Side-chain swaps in a nanobody against a fungal SCP2 domain

The target is an SCP2 domain-containing protein from a basidiomycete fungus, and the sequence used here may be a single domain of it. The site combines helical surface, a short stretch of strand and a loop glycine. The binder is a nanobody (VHH) of 119 residues.

Target sequence: MKLMKFVKVCQGQLLSARKPVRVPLEIEESEDNILGRSIDGVKSSAIIEAVSLGISKMTEAEKKKQMKAINGIFQMNVKSAEGKEGTWTIDFKKEGKVYQGPAKPKADVTINLSDETFQALADGKLNGQKAFMGGQLKVKGNIMLATKLDVLLKSAQAKL

Starting nanobody: QWQLVESGGGLVQAGGSLRLSCTASGFAVSDNVVGWYRQTAGNEREWVAFIFFDGSTNYADSVKGRFTISRDNAKNTVYLQMNSLKPEDTAVYYCAAFIEVDFPWNRYWGQGTPVTVSS

Backbone model:
Amino acid sequence: MKLMKFVKVCQGQLLSARKPVRVPLEIEESEDNILGRSIDGVKSSAIIEAVSLGISKMTEAEKKKQMKAINGIFQMNVKSAEGKEGTWTIDFKKEGKVYQGPAKPKADVTINLSDETFQALADGKLNGQKAFMGGQLKVKGNIMLATKLDVLLKSAQAKL
Amino acid sequence: QWQLVESGGGLVQAGGSLRLSCTASGFAVSDNVVGWYRQTAGNEREWVAFIFFDGSTNYADSVKGRFTISRDNAKNTVYLQMNSLKPEDTAVYYCAAFIEVDFPWNRYWGQGTPVTVSS
């Protein structure tokens, strides 16, 4: 039995990832408390949670500096090997936050990638420019931002 | 109409050098991502080197330190300087550009220039 099945509702609404449960739900995180944050077959949920946590640990000055350096809204469309899908938005331009679902109002870049590719970028094993040229990133919009994805992931995770 | 025209391929002995050229028409190489791929018989095309809008470059591990990509914006041309060539570098080399027409970015190919490296 996975503790992920015991999702805790923190804001009085049922939050969901993009998979079959679509109600927004704020989910408590811990390794021992796997409350609905990971969607079966979409390992990138953990990366998204780590980025969100890293941002929450930044001081306001650190956050403003990183947002100025990145200055972009990234929509991430992730597909697992089993065909499961996740959509998340990383806003390092206006609000400095991560949320599930498509960018609102509009992403500066939309990136379609596999779960495996996203993990490799987050681990520092794959460079964003190389991923793009190898066809591992399919990009709509600002391609220079797309190739900074590995830098963004590293900077957010450095606070952990 | 966009075109990419490669030149500079040929037969060369191992340890030798070649310089490939790719001249673009219809778009500016400085405004786009332009690079080189290569293809051996029976395999998919693989990227070799590319240059981005800001002049940054990236290389496949197999060619790093031996190949250098550069561009001349006035001539709208991208070059691949290939030094210390090995028989494993034998392939058809393709210039490619990623051009934003309407989302998403599309990859556009030249006709290719054959390179043979003899032992």

The target's helices supply Gln129, Lys130, Phe132, Met133 and Gly134, along with Ile143, Met144 and Thr147. Between these groups in sequence lie the strand residues Lys138, Val139 and Lys140 and the loop residue Gly141. Numbering runs sequentially along each chain and follows no antibody scheme.

Every structure and every change in binding described here comes from computation, not measurement. Each design is made from the best one so far, called the parent, and compared with it.

With F50I/W105Q in place, the binder is predicted to match the parent. In CDR2, Ile50 rests against the target's Met133 as phenylalanine does. In CDR3, Trp105 hydrogen-bonds to the target backbone at Val139 and Gly141 and touches Ile143, whereas Gln105 trades all this for contact with Phe132. The contacts do not explain why that loss costs so little, and the two swaps could offset each other. Neither is kept.

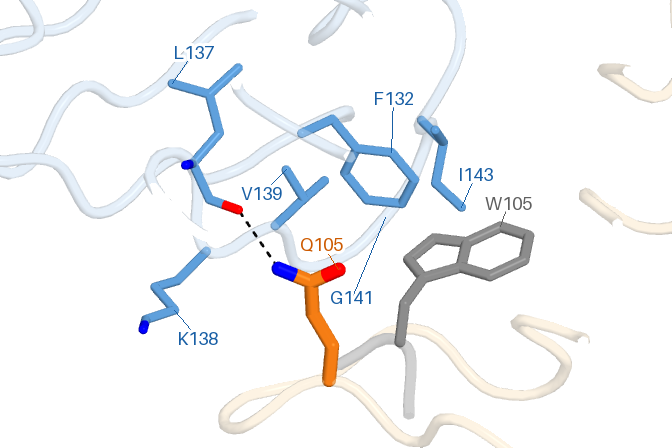
W105Q is shown with the old side chain in gray, the new one in orange, and target residues including Phe132, Val139, Gly141 and Ile143 in blue. In every panel, a dashed line is a polar contact in that particular model; a bond that most other predictions lack is treated as absent in the text.

The S56Q variant looks, in the model, like neither a better nor a worse binder than the parent. Ser56 in CDR2 hydrogen-bonds to the target's Gln129, while the longer, more flexible glutamine cannot be placed with confidence. The serine's bond may be dispensable, though what replaces it is uncertain. Ser56 stays.

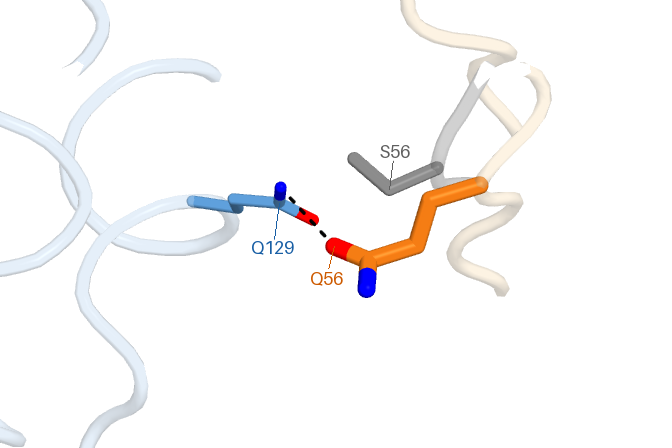
S56Q is shown beside the target's Gln129.

Computationally, the binder carrying F98L binds less well than the parent. Phe98 in CDR3 lies against the target's Phe132 and Met133, and leucine has no well-defined position there. An aromatic ring offers a broad, flat face to another ring or to methionine sulfur, which the smaller leucine probably cannot reproduce. The swap is dropped.

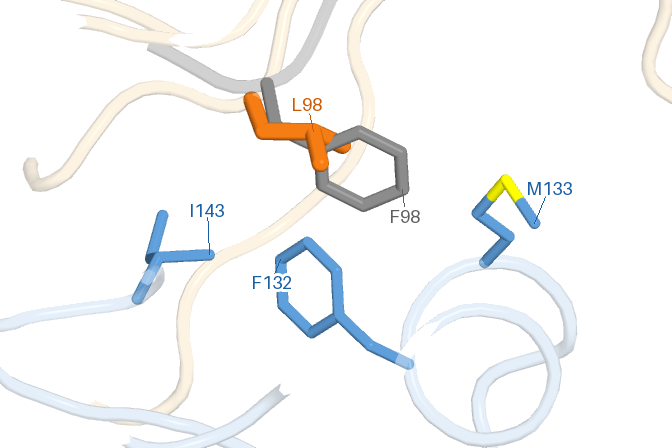
F98L is shown with the target's Phe132, Met133 and Ile143.

As a variant of the parent, F98W is predicted to be an equally effective binder. Tryptophan keeps the contact with the target's Phe132 and gives up the one with Met133. Set beside leucine, this suggests that an aromatic ring is useful here, but that enlarging it adds nothing. Phe98 remains.

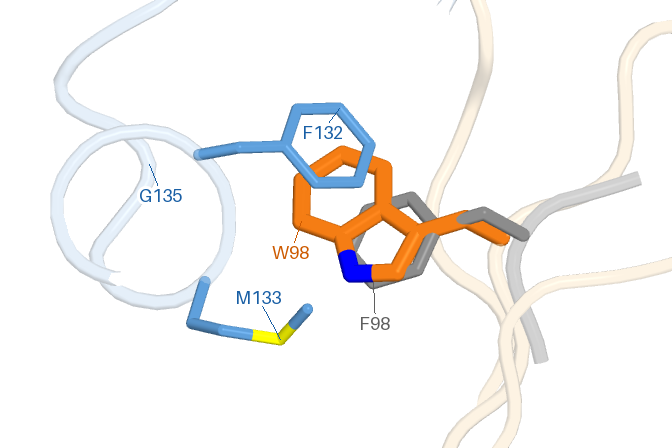
F98W is shown with the target's Phe132, Met133 and Gly135.

Were the binder to take on D54S, the expected result would be weaker binding. Asp54 in CDR2 sits against the target's Met144, while the placement of serine is uncertain. The shorter side chain may lose that contact, or the carboxylate may help in a way the contacts do not show. The parent keeps its aspartate.

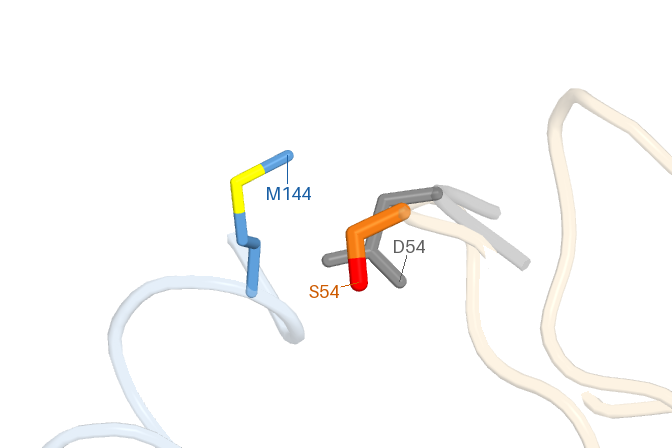
D54S is shown beside the target's Met144.

For F103G, predicted affinity is improved. Phe103 in CDR3 leans on the target's Lys140, which glycine only grazes, and the binder's Trp105 gains contact with the target's Phe132. Glycine has no side chain and allows backbone angles that other residues resist, so it may let the loop settle more comfortably along the target strand. This design becomes the parent.

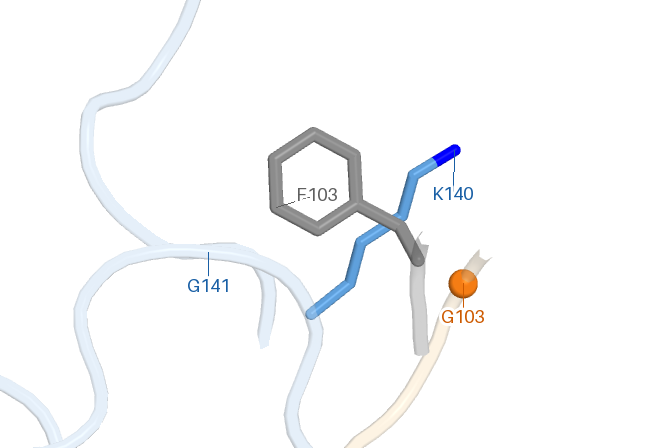
F103G is shown with the target's Lys140 and Gly141.

With F53P in place, the binder is predicted to outperform the parent by a wide margin. Proline at this CDR2 position touches the same target residues as phenylalanine, Ile143 and Met144, while Val33 in CDR1 gains contact with the target's Phe132. So small a change in contacts hardly accounts for so large a gain. Proline restricts the backbone and offers a compact nonpolar surface, so it may hold the loop in a suitable shape or allow a closer fit. The swap joins F103G in the parent.

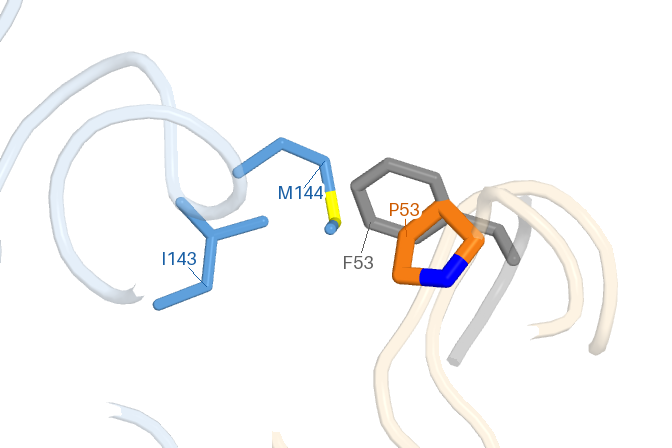
F53P is shown with the target's Ile143 and Met144.

The F52L/Y59W variant looks like a far worse binder than the parent in the prediction. Both swaps fall in CDR2. In this parent, Phe52 spans the target's Gln129, Phe132, Met133, Met144 and Thr147, but leucine reaches only the last two. The binder's Pro53 also loses Met144 and Ser56 loses its bond to Gln129, although Tyr37, Phe50 and Phe98 pick up some contact. Position 59 merely brushes the target's Lys130 with either ring. Losing the phenylalanine that bridges the helical patches is the likelier cause, but the paired swaps cannot be separated. Both are discarded.

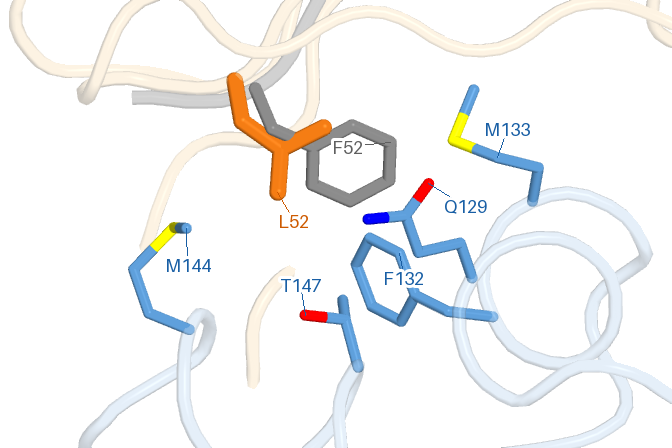
F52L is shown with the target's Gln129, Phe132, Met133, Met144 and Thr147.

Computationally, the binder carrying N58G/E100Q binds more favorably than the parent. Asn58 in CDR2 hydrogen-bonds to the target's Asn127 and Gln129 and touches Lys130 and Met133, whereas glycine makes no lasting contact. In CDR3, Gln100 keeps the hydrogen bond that glutamate makes to the backbone of the target's Gly141 and also nestles against that residue.

Elsewhere, the binder's Val33 and Tyr37 gain packing against Met133, and Phe50 against Gln129. In exchange, its Phe52 loses Phe132, Pro53 loses Ile143, and framework Asp61 loses a salt bridge to Lys130. A neutral amide may be easier to bury than a carboxylate, and glycine may give its neighbors room, but neither swap can be credited alone. Both pass into the new parent.

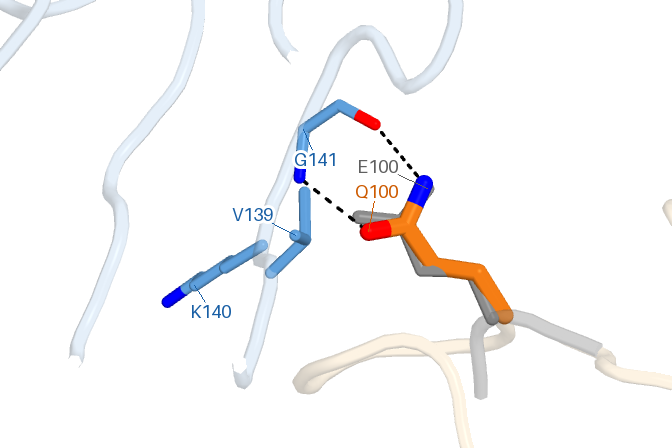
E100Q is shown with the target's Val139, Lys140 and Gly141.

As a variant of the parent, V33I/F50T is predicted to be a weaker binder. Val33 in CDR1 touches the target's Phe132 and Met133, while isoleucine meets Phe132 and Ile143. Phe50 covers the target's Gln129, Lys130 and Met133, of which the small, polar threonine retains only Met133. The binder's Phe52, Pro53 and Ser56 lose contacts too, though Arg107 gains a hydrogen bond to the Met133 backbone. The CDR2 surface seems to loosen, and either swap could contribute. Neither is carried forward.

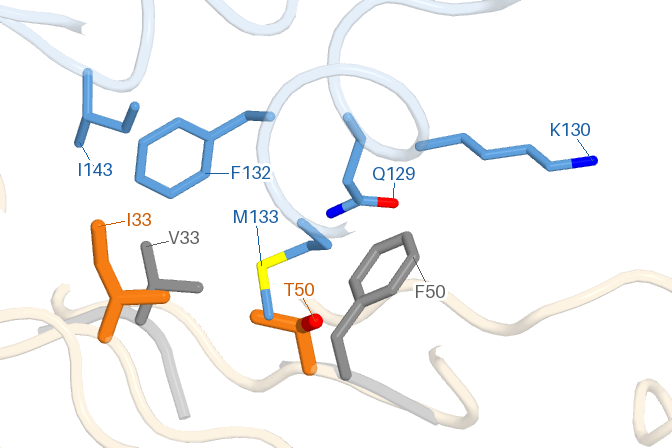
V33I/F50T is shown with the target's Gln129, Lys130, Phe132, Met133 and Ile143.

Were the binder to take on P53F/Y59Q, its modelled binding would decline. The restored Phe53 touches the target's Ile143 as well as Met144, but the binder's Val33 and Phe52 lose Met133, and Phe50 loses Lys130. Gln59, like tyrosine, scarcely reaches Lys130. Together with the earlier single swap at position 53, this suggests that the bulky ring makes its own contacts at its neighbors' expense, although Y59Q may share the cost. The parent is unchanged.

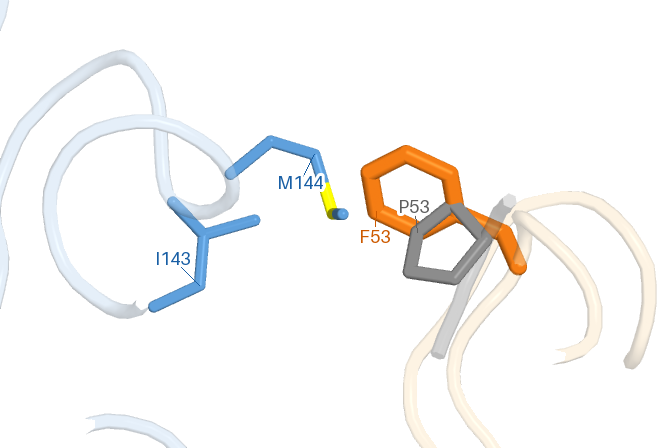
P53F is shown with the target's Ile143 and Met144.

For D54L, predicted affinity is reduced. Leucine touches the target's Met144 just as aspartate does, while the binder's Phe52 loses Met133. A nonpolar side chain might seem the natural partner for methionine, yet both leucine and serine fall short, so contact with Met144 is probably not the whole story. Aspartate may support the shape of CDR2 or supply a useful charge, though no salt bridge to the target appears. Asp54 stays.

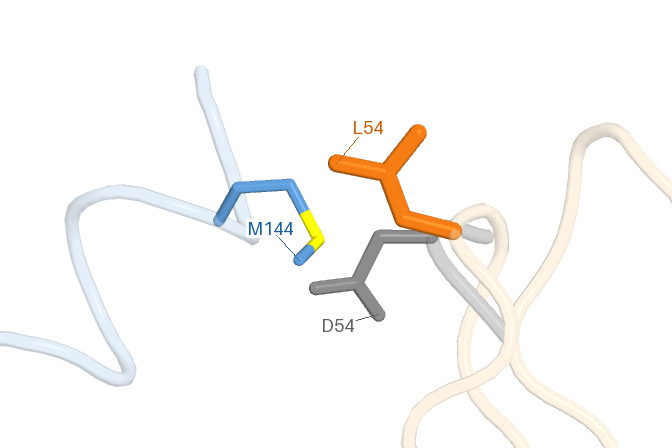
D54L is shown beside the target's Met144.

With N106Q in place, the binder is expected to perform about as well as the parent. Asn106 in CDR3 hydrogen-bonds to the target's Lys138, while glutamine, one carbon longer, finds no consistent partner. The binder's Pro104 also loses Lys140, and Trp105 loses its backbone hydrogen bond to Lys138. These contacts with flexible lysines may be worth little. The swap is not adopted.

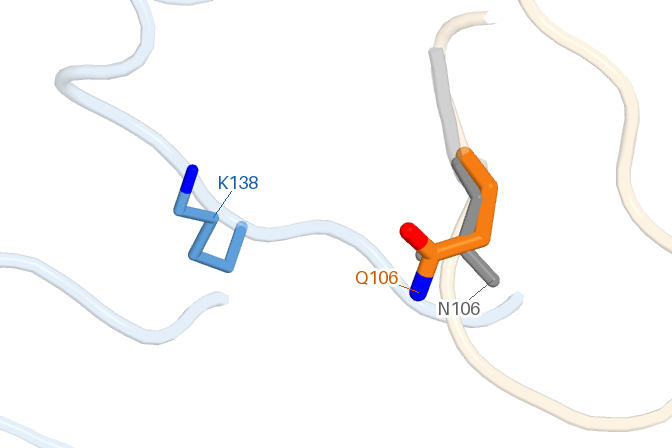
N106Q is shown beside the target's Lys138.

The F50Y variant looks no better and no worse than the parent in predicted binding. Tyrosine keeps the ring's contacts with the target's Gln129, Lys130 and Met133 and adds a hydrogen bond to Gln129. The binder's Phe52 regains Phe132, but Val33 loses Met133, and framework Lys64 comes near the like-charged Lys130. These changes may cancel, and a new hydrogen bond often does little more than replace one with water. Phe50 is retained.

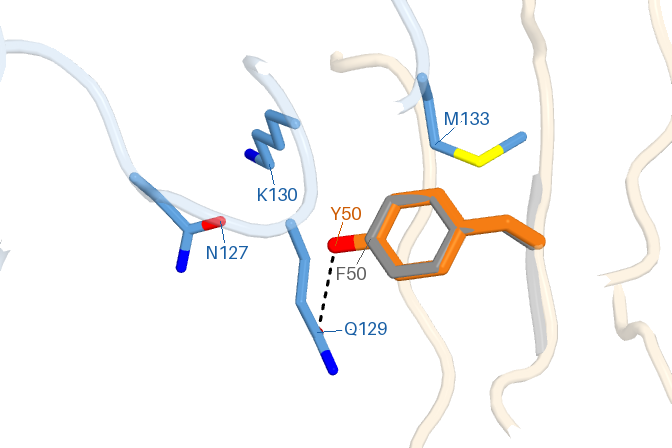
F50Y is shown with the target's Asn127, Gln129, Lys130 and Met133.

Computationally, the binder carrying R107K binds comparably to the parent. Arg107 in CDR3 only skims the target's Met133, and lysine holds no persistent contact. The swap preserves a positive charge at the margin of the interface, which probably explains its small effect. The parent keeps arginine.

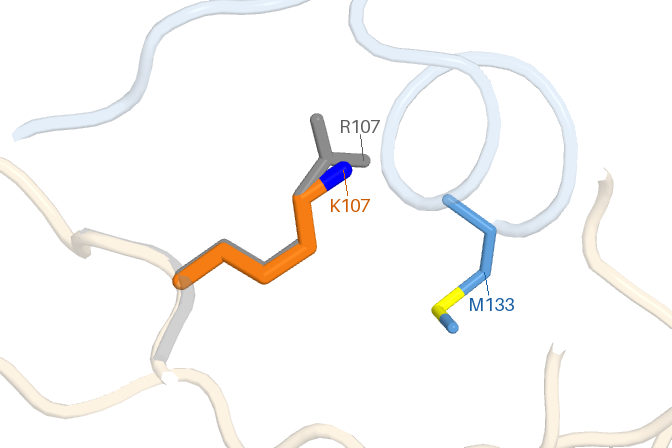
R107K is shown beside the target's Met133.

As a variant of the parent, F98I is predicted to be a much weaker binder. Isoleucine still touches the target's Phe132 and Met133, so its own partners do not explain the drop. Further along CDR3, however, Pro104 loses the target's Lys138 and Lys140, and Trp105 loses its backbone bond to Lys138. The binder's Lys64 approaches Lys130, while Phe52 and Arg107 gain contacts with Phe132. Several of these shifts also accompany N106Q without harm. The more consistent inference from leucine, tryptophan and isoleucine is that position 98 needs a flat aromatic face. The swap is rejected.

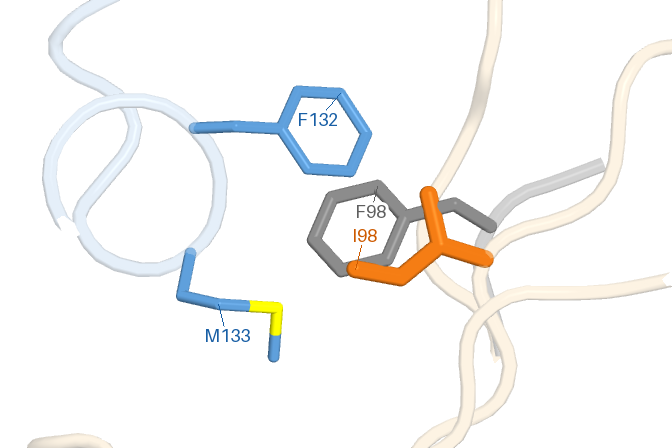
F98I is shown with the target's Phe132 and Met133.

The best design overall carries F53P/N58G/E100Q/F103G. It is predicted to bind far better than the starting nanobody, and its interface is modelled with confidence.

Final nanobody: QWQLVESGGGLVQAGGSLRLSCTASGFAVSDNVVGWYRQTAGNEREWVAFIFPDGSTGYADSVKGRFTISRDNAKNTVYLQMNSLKPEDTAVYYCAAFIQVDGPWNRYWGQGTPVTVSS

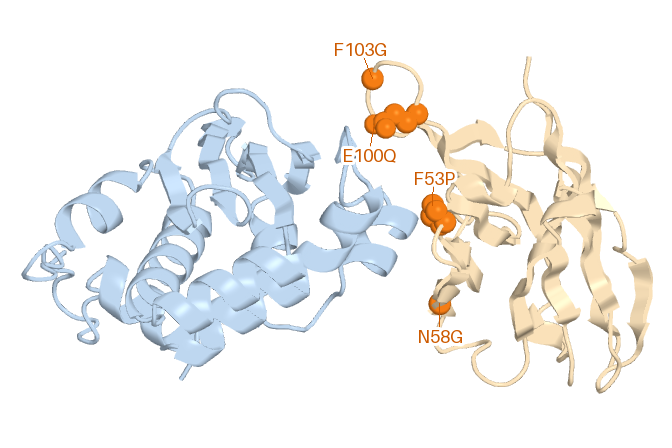
The whole final complex is shown with the target in pale blue, the binder in pale orange, and the side chains that differ from the start as orange spheres.

Against this target, the predictions favor a largely aromatic surface around its Phe132 and Met133. The binder builds this from Val33, framework Tyr37 and Trp47, Phe50, Phe52 and Phe98, with Tyr37 also hydrogen-bonding to the Met133 backbone and Phe52 reaching across to Met144 and Thr147. Position 98 does best with phenylalanine or tryptophan. Position 50 accepts phenylalanine or tyrosine, and isoleucine in one paired swap. Beside the target's Met144, the favored binder residues are a compact proline at 53 and aspartate at 54.

Along the target's strand and Gly141, the binder's Gln100, Pro104, Trp105 and Asn106 supply packing and hydrogen bonds, although designs with glutamine at 105 or 106 hold level. The predictions favor glycine at 103, and glycine at 58 together with glutamine at 100, while the swaps tried at 56 and 107 make little difference. They argue against aliphatic side chains at 98, serine or leucine at 54, and phenylalanine at 53 or 103. With less certainty, because each comes paired with another swap, they also discourage leucine at 52 and threonine at 50.